# Designing a nanobody against PilP

The target is the type IV pilus assembly protein PilP from Rhodobacterales, possibly just one domain of it.

Target sequence: MAESQTPKNVADTATIRAEIDLRRLSLLGVMGTEENPSALLRLPSGETAKVEPGTQVGRQVVAAIDDRGLALADHTGRTTWIQMPETRRGS

Starting nanobody, numbered sequentially along the chain: QVQLVESGGGSVQAGGSLRLSCAASGSTSSIKTMAWFRQAPGKGREGVAVIGSTPYYADAVKGRFTISQDNAKNTLYLQMNSLKPEDTAMYYCAASSHRLTFPNQIYPDLFAYWGQGTQVTVSS

Predicted starting complex, target first:
Amino acid sequence: MAESQTPKNVADTATIRAEIDLRRLSLLGVMGTEENPSALLRLPSGETAKVEPGTQVGRQVVAAIDDRGLALADHTGRTTWIQMPETRRGS
Amino acid sequence: QVQLVESGGGSVQAGGSLRLSCAASGSTSSIKTMAWFRQAPGKGREGVAVIGSTPYYADAVKGRFTISQDNAKNTLYLQMNSLKPEDTAMYYCAASSHRLTFPNQIYPDLFAYWGQGTQVTVSS
């Protein structure tokens, strides 16, 4: 009775609502199309989550995704950018 | 630097129409996203529309407002039809160097460049 190795990659709002230390989030990659972008995050738990604009992450919401990073917004609209680590080295 | 200048605001009676323009100048090749915001007295700045291959509109203006752009002239437009008193606000043009996609809400903090605003007043 082995489960297939297909990972759970759909972010559930209940799963992501837990308080999250933004310093422990990692942006693993950005994918999708210009009109429908998505991103992979490594959560502090070690789990990988696929997110898109509008997905709740802890107490914040994914406000934007582009080729340089991902922005999270709180309920007041204040945003914090999470960048891919290698973007700074490549410049 | 990018400079944005709005025009086309004014006073109109309910049911009327106005067309806003936003001229962008300076380092305009760095602009990836443009949008219209508005701010009514005593309220926060709210997103109205974002230009794109499929433009985004706030629910309150959907079907009445149309955003468009003339890339050759670096000009963004907002056609406002069937205006209501609750549309009364200062309207702002905004631009970002990030390519942004907005499913349900436009966040002002994502925009680095702002115009001075143009007043729209709709009387009943």

Every structure and binding outcome here is a computational prediction, not a measurement.

## The binding loops and the target's strands

Do F102G and L110P send predicted binding up or down? Down, a long way. In the starting binder's CDR3 loop, F102 only grazes the target's A63, while L110 rests against A63, T79 and W81. The variant has no reliable placement on the target. Glycine loosens a backbone and proline constrains it, so either could upset the loop.

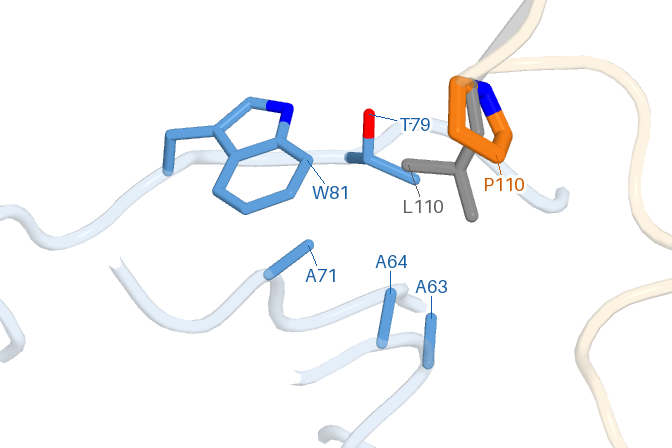
L110P near target A63, T79 and W81, with the variant laid onto the earlier pose, the old side chain gray, the new one orange and target residues blue. Each close-up shows one of several predicted models, with close polar atoms joined by dashes; the description keeps to bonds found in a majority of the models.

Do S53R and D109I make the binder less effective? Yes, it is predicted to be far less effective. S53, in CDR2, brushes the target's E35, and D109, in CDR3, hydrogen-bonds to the backbone and side chain of the target's T79. No convincing complex emerges. Isoleucine's side chain cannot make those bonds, though the bulky arginine may also matter.

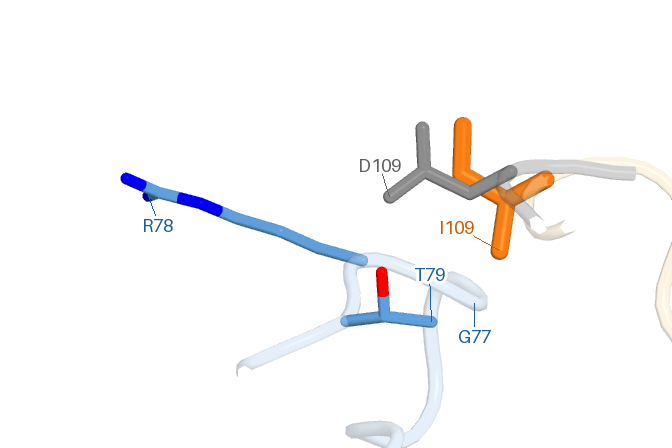
D109I beside target G77, R78 and T79.

Do S97N and R99Y improve recognition of the target? No, predicted recognition worsens sharply. In CDR3, S97 hardly reaches the target's R68, but R99 forms a salt bridge with the target's E34. The variant's position is uncertain, plausibly because tyrosine has no positive charge to offer that glutamate.

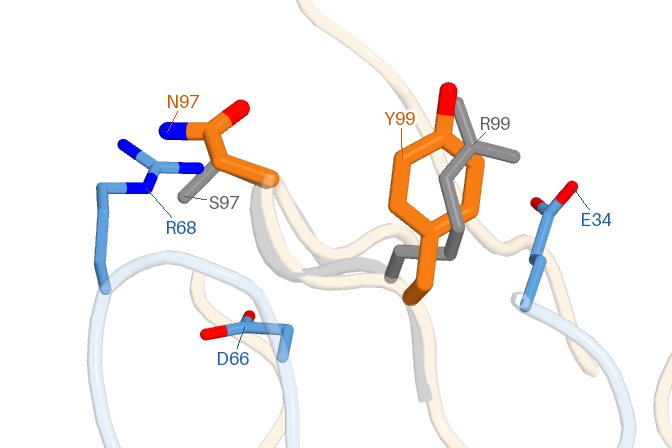
R99Y and S97N with target E34, D66 and R68.

Are R99H and Y107E harmful or helpful? Very harmful, the prediction suggests, and the binder finds no dependable fit. Histidine is shorter than R99 and mostly neutral, a poor partner for the target's E34. Y107, also in CDR3, lays its ring over the target's A63, A73 and G77, a flat, nonpolar patch where a charged glutamate would probably be uncomfortable.

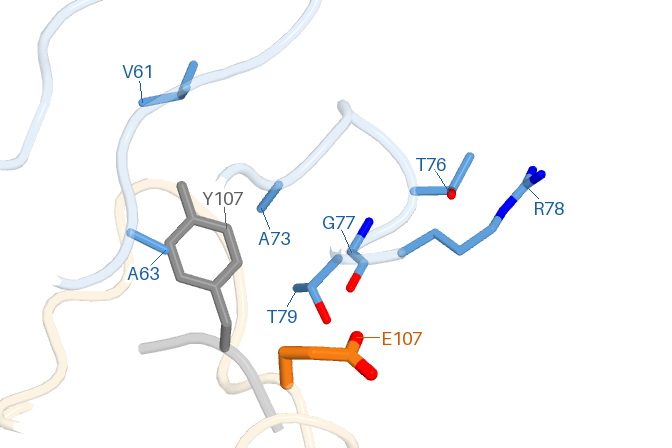
Y107E near target A63, A73 and G77.

What should we expect from Y107H with D109T? Much weaker predicted binding, with no clear arrangement of the complex. Histidine is smaller and more polar than the tyrosine covering the target's alanines, and threonine lacks the carboxylate that holds the target's T79. Either change could be responsible.

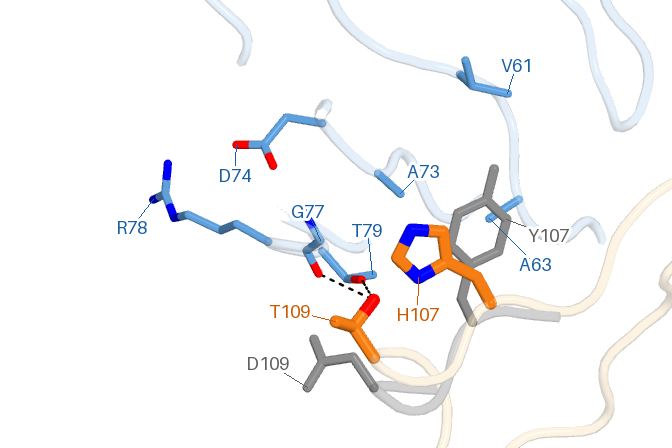
Y107H and D109T near target A63, A73, G77 and T79.

Which way do S97H and P103G move predicted binding? Up, and this variant becomes the best design so far. H97 touches the target's R68 as lightly as serine did. P103, in CDR3, leaned on the target's P53, whereas glycine only skims P53, G54 and A63. The binder's L100 gains contact with the target's A64, so a more flexible loop may be settling better, though the two substitutions share the credit.

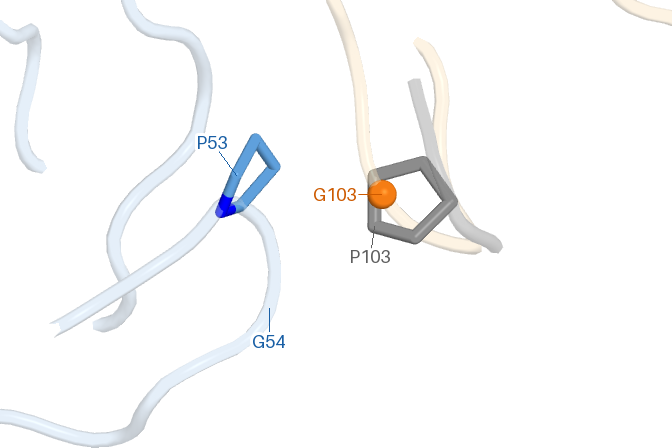
P103G beside target P53 and G54.

Is the binder less effective with G103A and L110I added? Yes, far less in the prediction, which cannot place it with confidence. Alanine adds a methyl group where G103 skims the target. Isoleucine branches closer to the backbone than L110, which sits against the target's T79 and W81. Both changes are small, suggesting that shape matters closely at one or both sites.

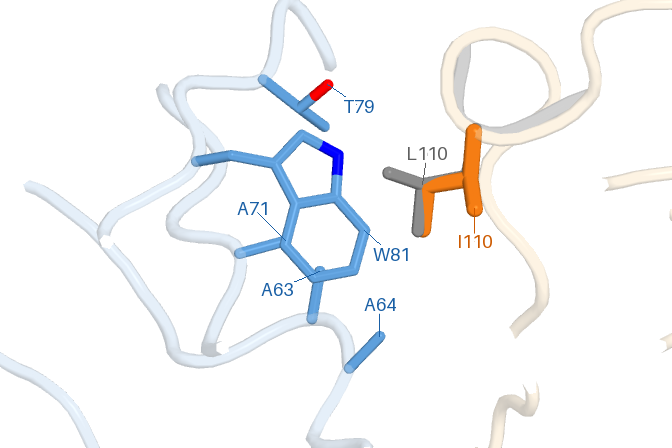
L110I near target A71, T79 and W81.

## CDR2 and the acidic loop at E34

Do P55T and Y56L improve recognition? Yes, predicted recognition improves, and both are carried forward. Neither CDR2 position makes lasting contact with the target, before or after. Nearby, however, the binder's S53 now rests against the target's E34, so the benefit may come indirectly from a reshaped CDR2.

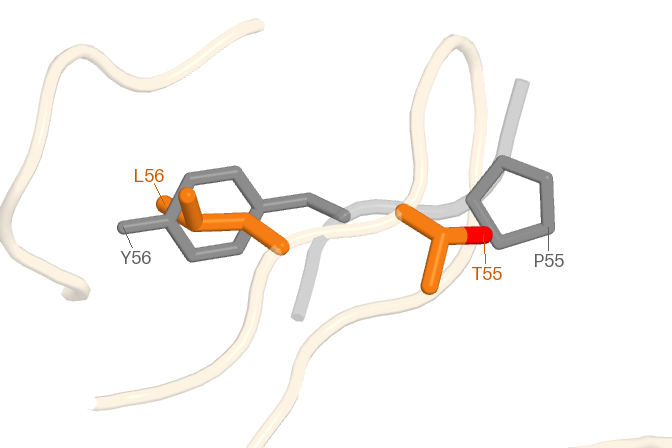
P55T and Y56L, with no target residue close enough to draw.

Are S53A and Q105K a help or a hindrance? A help, according to the prediction, and both join the best design so far. The binder's A53 lies against the target's E34 just as serine did, and K105 in CDR3 grazes the target's A63 just as glutamine did. The contacts do not explain the gain.

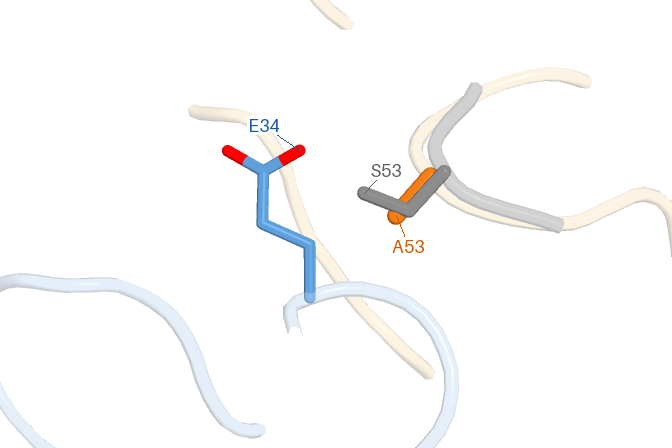
S53A beside target E34.

## CDR3 from E34 across to T79

What is the expected effect of T54P and D109N? Binding is expected to weaken. The binder's T54 sits against the target's E35, which proline scarcely reaches. N109 gives up aspartate's hydrogen bonds to the target's T79 and bonds to the backbone of G77 instead. Asparagine is nearly the same shape, so the charge or bonding pattern of aspartate may matter, though CDR2 loses contact too.

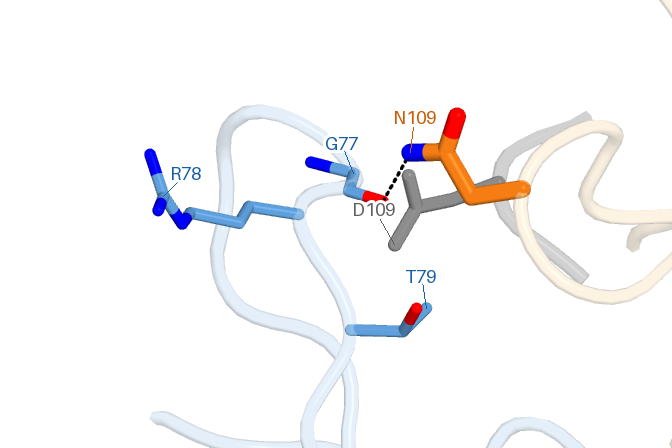
D109N with target G77, R78 and T79.

Up or down: where do G103D and D109H take predicted binding? Steeply down, leaving no trustworthy model of the complex. Aspartate puts a charge where G103 passes the target's uncharged P53, G54 and A63, and histidine replaces the carboxylate bonded to T79. Moving the acid elsewhere in the loop does not appear to compensate.

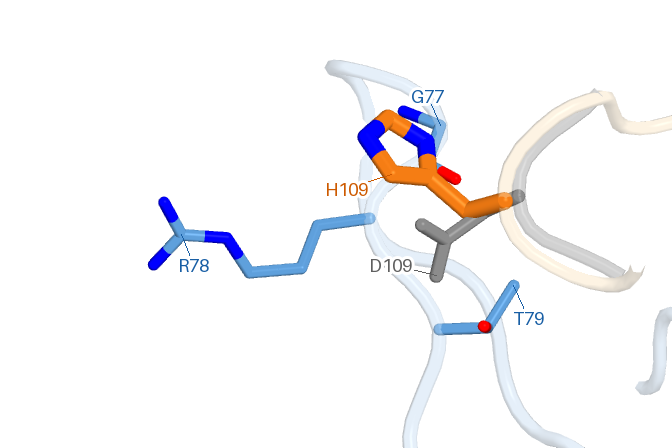
D109H near target G77, R78 and T79.

Do T101Y and Y107P leave the binder less effective? Yes, it is predicted to be much less effective, with no settled position. T101 in CDR3 hydrogen-bonds to the backbone of the target's E34, touches P37 and pairs backbone to backbone with I65. Tyrosine may be too large for that spot, while proline at 107 removes the aromatic ring covering the target's alanine patch.

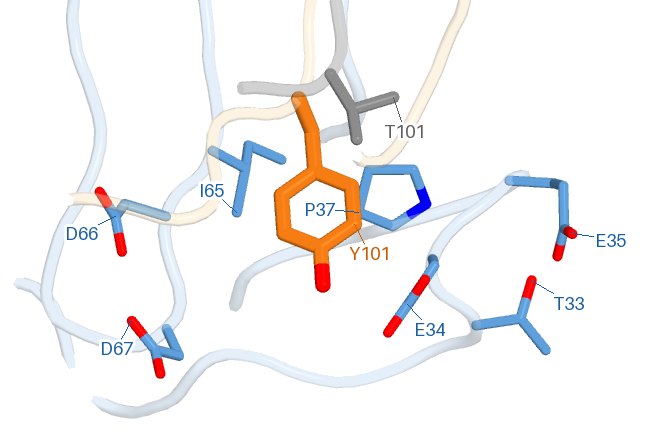
T101Y among target E34, P37 and I65.

Is the target better recognized with T101V and D109W? No, predicted recognition is far worse. V101 keeps contact with the target's P37 and I65 and reaches P53, but has no hydroxyl for the E34 backbone. W109 lies against the target's G77 and R78 without bonding to T79, and the binder's A53 loses touch with E34. The new packing seems a poor trade for the hydrogen bonds.

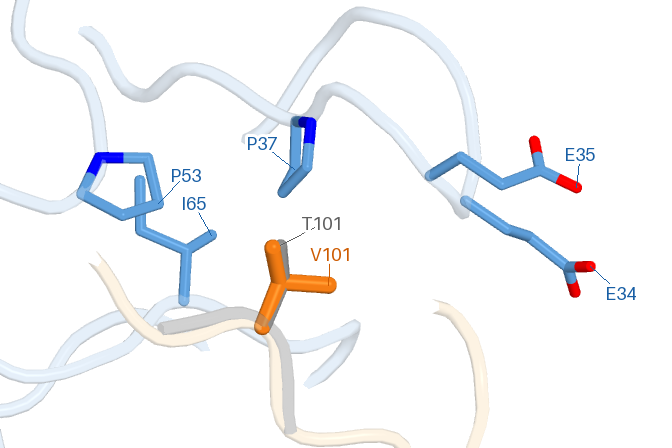
T101V near target E34, P37, P53 and I65.

Do A53K and T101A help or harm? They harm predicted binding. The binder's K53 adds a salt bridge to the target's E34 and reaches E35. A101 retains the target's P37 and I65 but loses the hydrogen bond to the E34 backbone. That loss may outweigh the new salt bridge, or the lysine may carry its own cost.

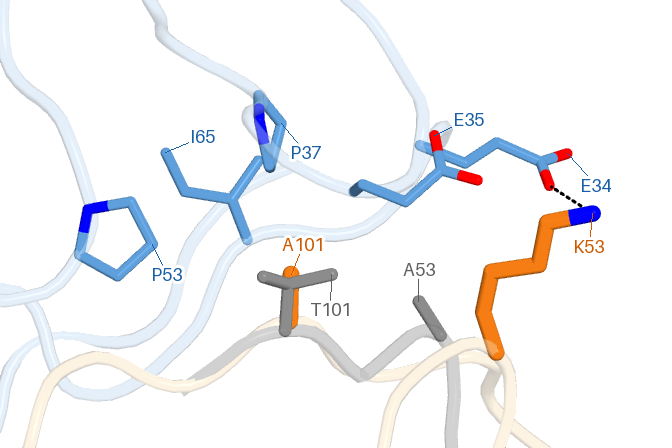
T101A and A53K with target E34, E35, P37 and I65.

What can we expect of Y107I and D109Q? A large drop in predicted binding, with no credible fit to the target. Isoleucine is hydrophobic but lacks the flat face that Y107 presents to the target's A63, A73 and G77. Glutamine is longer than D109 and neutral, so it may miss the bonds to T79.

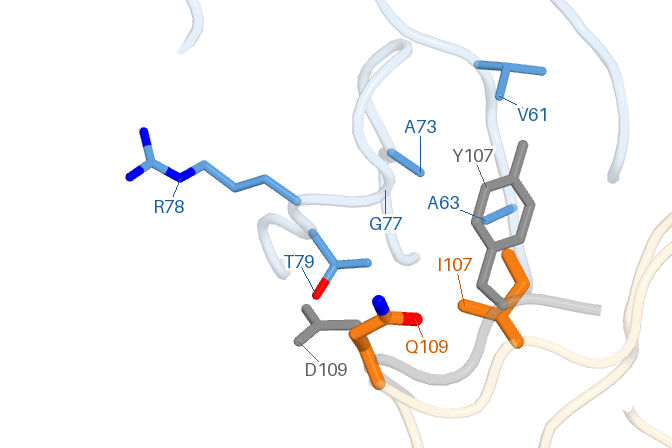
Y107I and D109Q near target A63, A73, G77 and T79.

Does predicted binding rise or fall with A53S and G103P, both returns to starting residues? It falls a long way. The binder's S53 still touches the target's E34, P103 presses more fully against the target's P53, G54 and A63, and H98 gains contact with the target's D66. More contact is therefore no guarantee. Serine was present during earlier gains, which makes proline's rigidity the likelier cause.

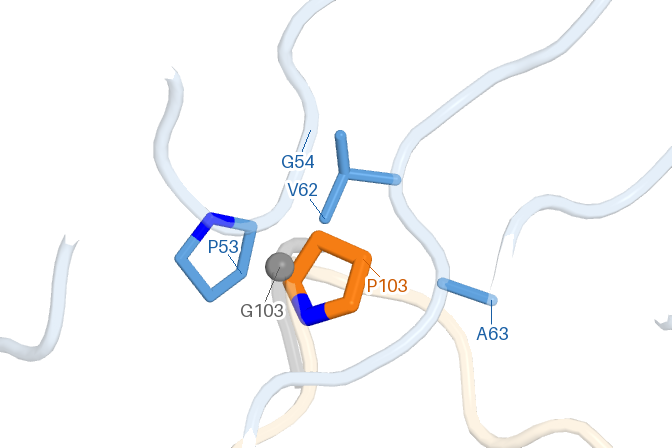
G103P against target P53, G54 and A63.

## CDR3 around W81 and the neighboring strands

Do H98K and L100V reduce the binder's effectiveness? Yes, it is predicted to be less effective. K98 trades histidine's hydrogen bond and packing with the target's R68 for a salt bridge to D66 and contact with W81. V100 keeps leucine's partners, the target's A64 and W81, and adds D66. Losing R68 may be costly, or the shorter valine may fill the space less well.

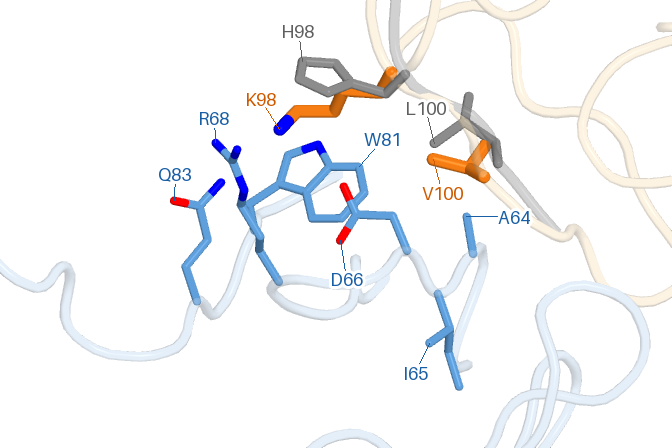
L100V and H98K with target A64, D66, R68 and W81.

Does pairing T101V with D109Y improve recognition? No, predicted recognition worsens. V101 again keeps the target's P37 and I65 but loses the bond to E34. Y109 spreads over the target's G77, R78 and T79 and hydrogen-bonds to R78 in place of T79. This variant differs from the T101V and D109W one only at 109, so tyrosine is tolerated better than tryptophan, perhaps because of that bond.

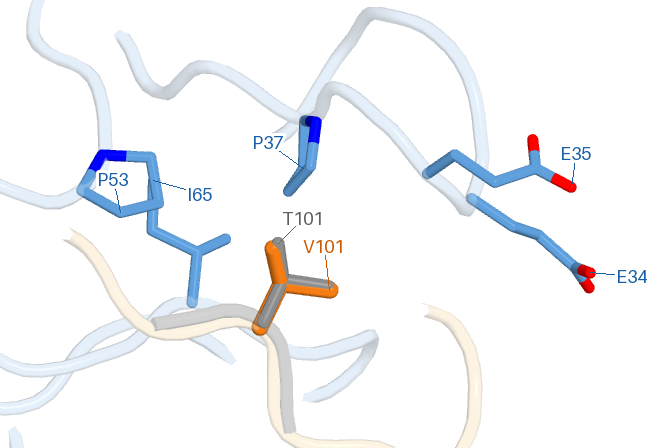
T101V beside target E34, P37 and I65.

Are G103V and Y107Q helpful or harmful? They are predicted to be very harmful, and the binder's placement becomes unreliable. Valine brings a branched side chain to where G103 skims the target's P53, G54 and A63. Glutamine swaps the ring of Y107 for a flexible, polar group, probably a poor cover for the target's alanines.

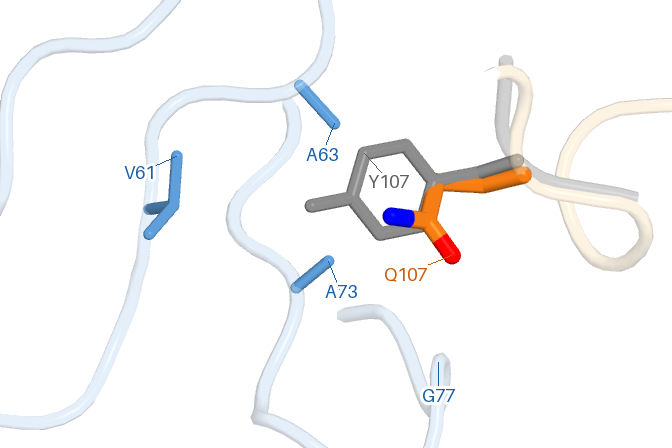
Y107Q near target A63, A73 and G77.

## What PilP wants from a binder

The best design overall carries S53A, P55T, Y56L, S97H, P103G and Q105K. It is predicted to bind far better than the starting nanobody, with a confidently modelled interface.

Final sequence: QVQLVESGGGSVQAGGSLRLSCAASGSTSSIKTMAWFRQAPGKGREGVAVIGATTLYADAVKGRFTISQDNAKNTLYLQMNSLKPEDTAMYYCAASHHRLTFGNKIYPDLFAYWGQGTQVTVSS

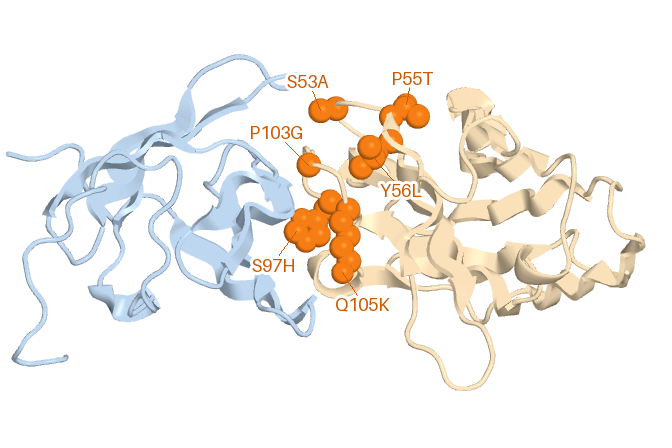
The final complex, with the target pale blue, the binder pale orange and side chains that differ from the start as orange spheres.

Substitutions always came in pairs, so most lessons about single positions are inferences. The predictions favor a CDR3 that covers the target's strands with nonpolar groups: a flat tyrosine at 107 over A63, A73 and G77, leucine at 100 against A64 and W81, phenylalanine at 102 on A64, and leucine at 110 against A71, T79 and W81.

Around that core, they favor specific polar partners. The binder's D109 hydrogen-bonds to the target's T79, T101 to the backbones of E34 and I65, and H98 to R68, while R99 forms a salt bridge with E34. In CDR2, the binder's small A53 and T54 rest against the target's E34 and E35.

The predicted gains come from changes at the margins of the interface or just outside it, including a glycine at binder position 103. The predictions argue against putting a side chain back there, replacing Y107, D109 or T101, and giving up an established hydrogen bond for extra bulk or a new salt bridge.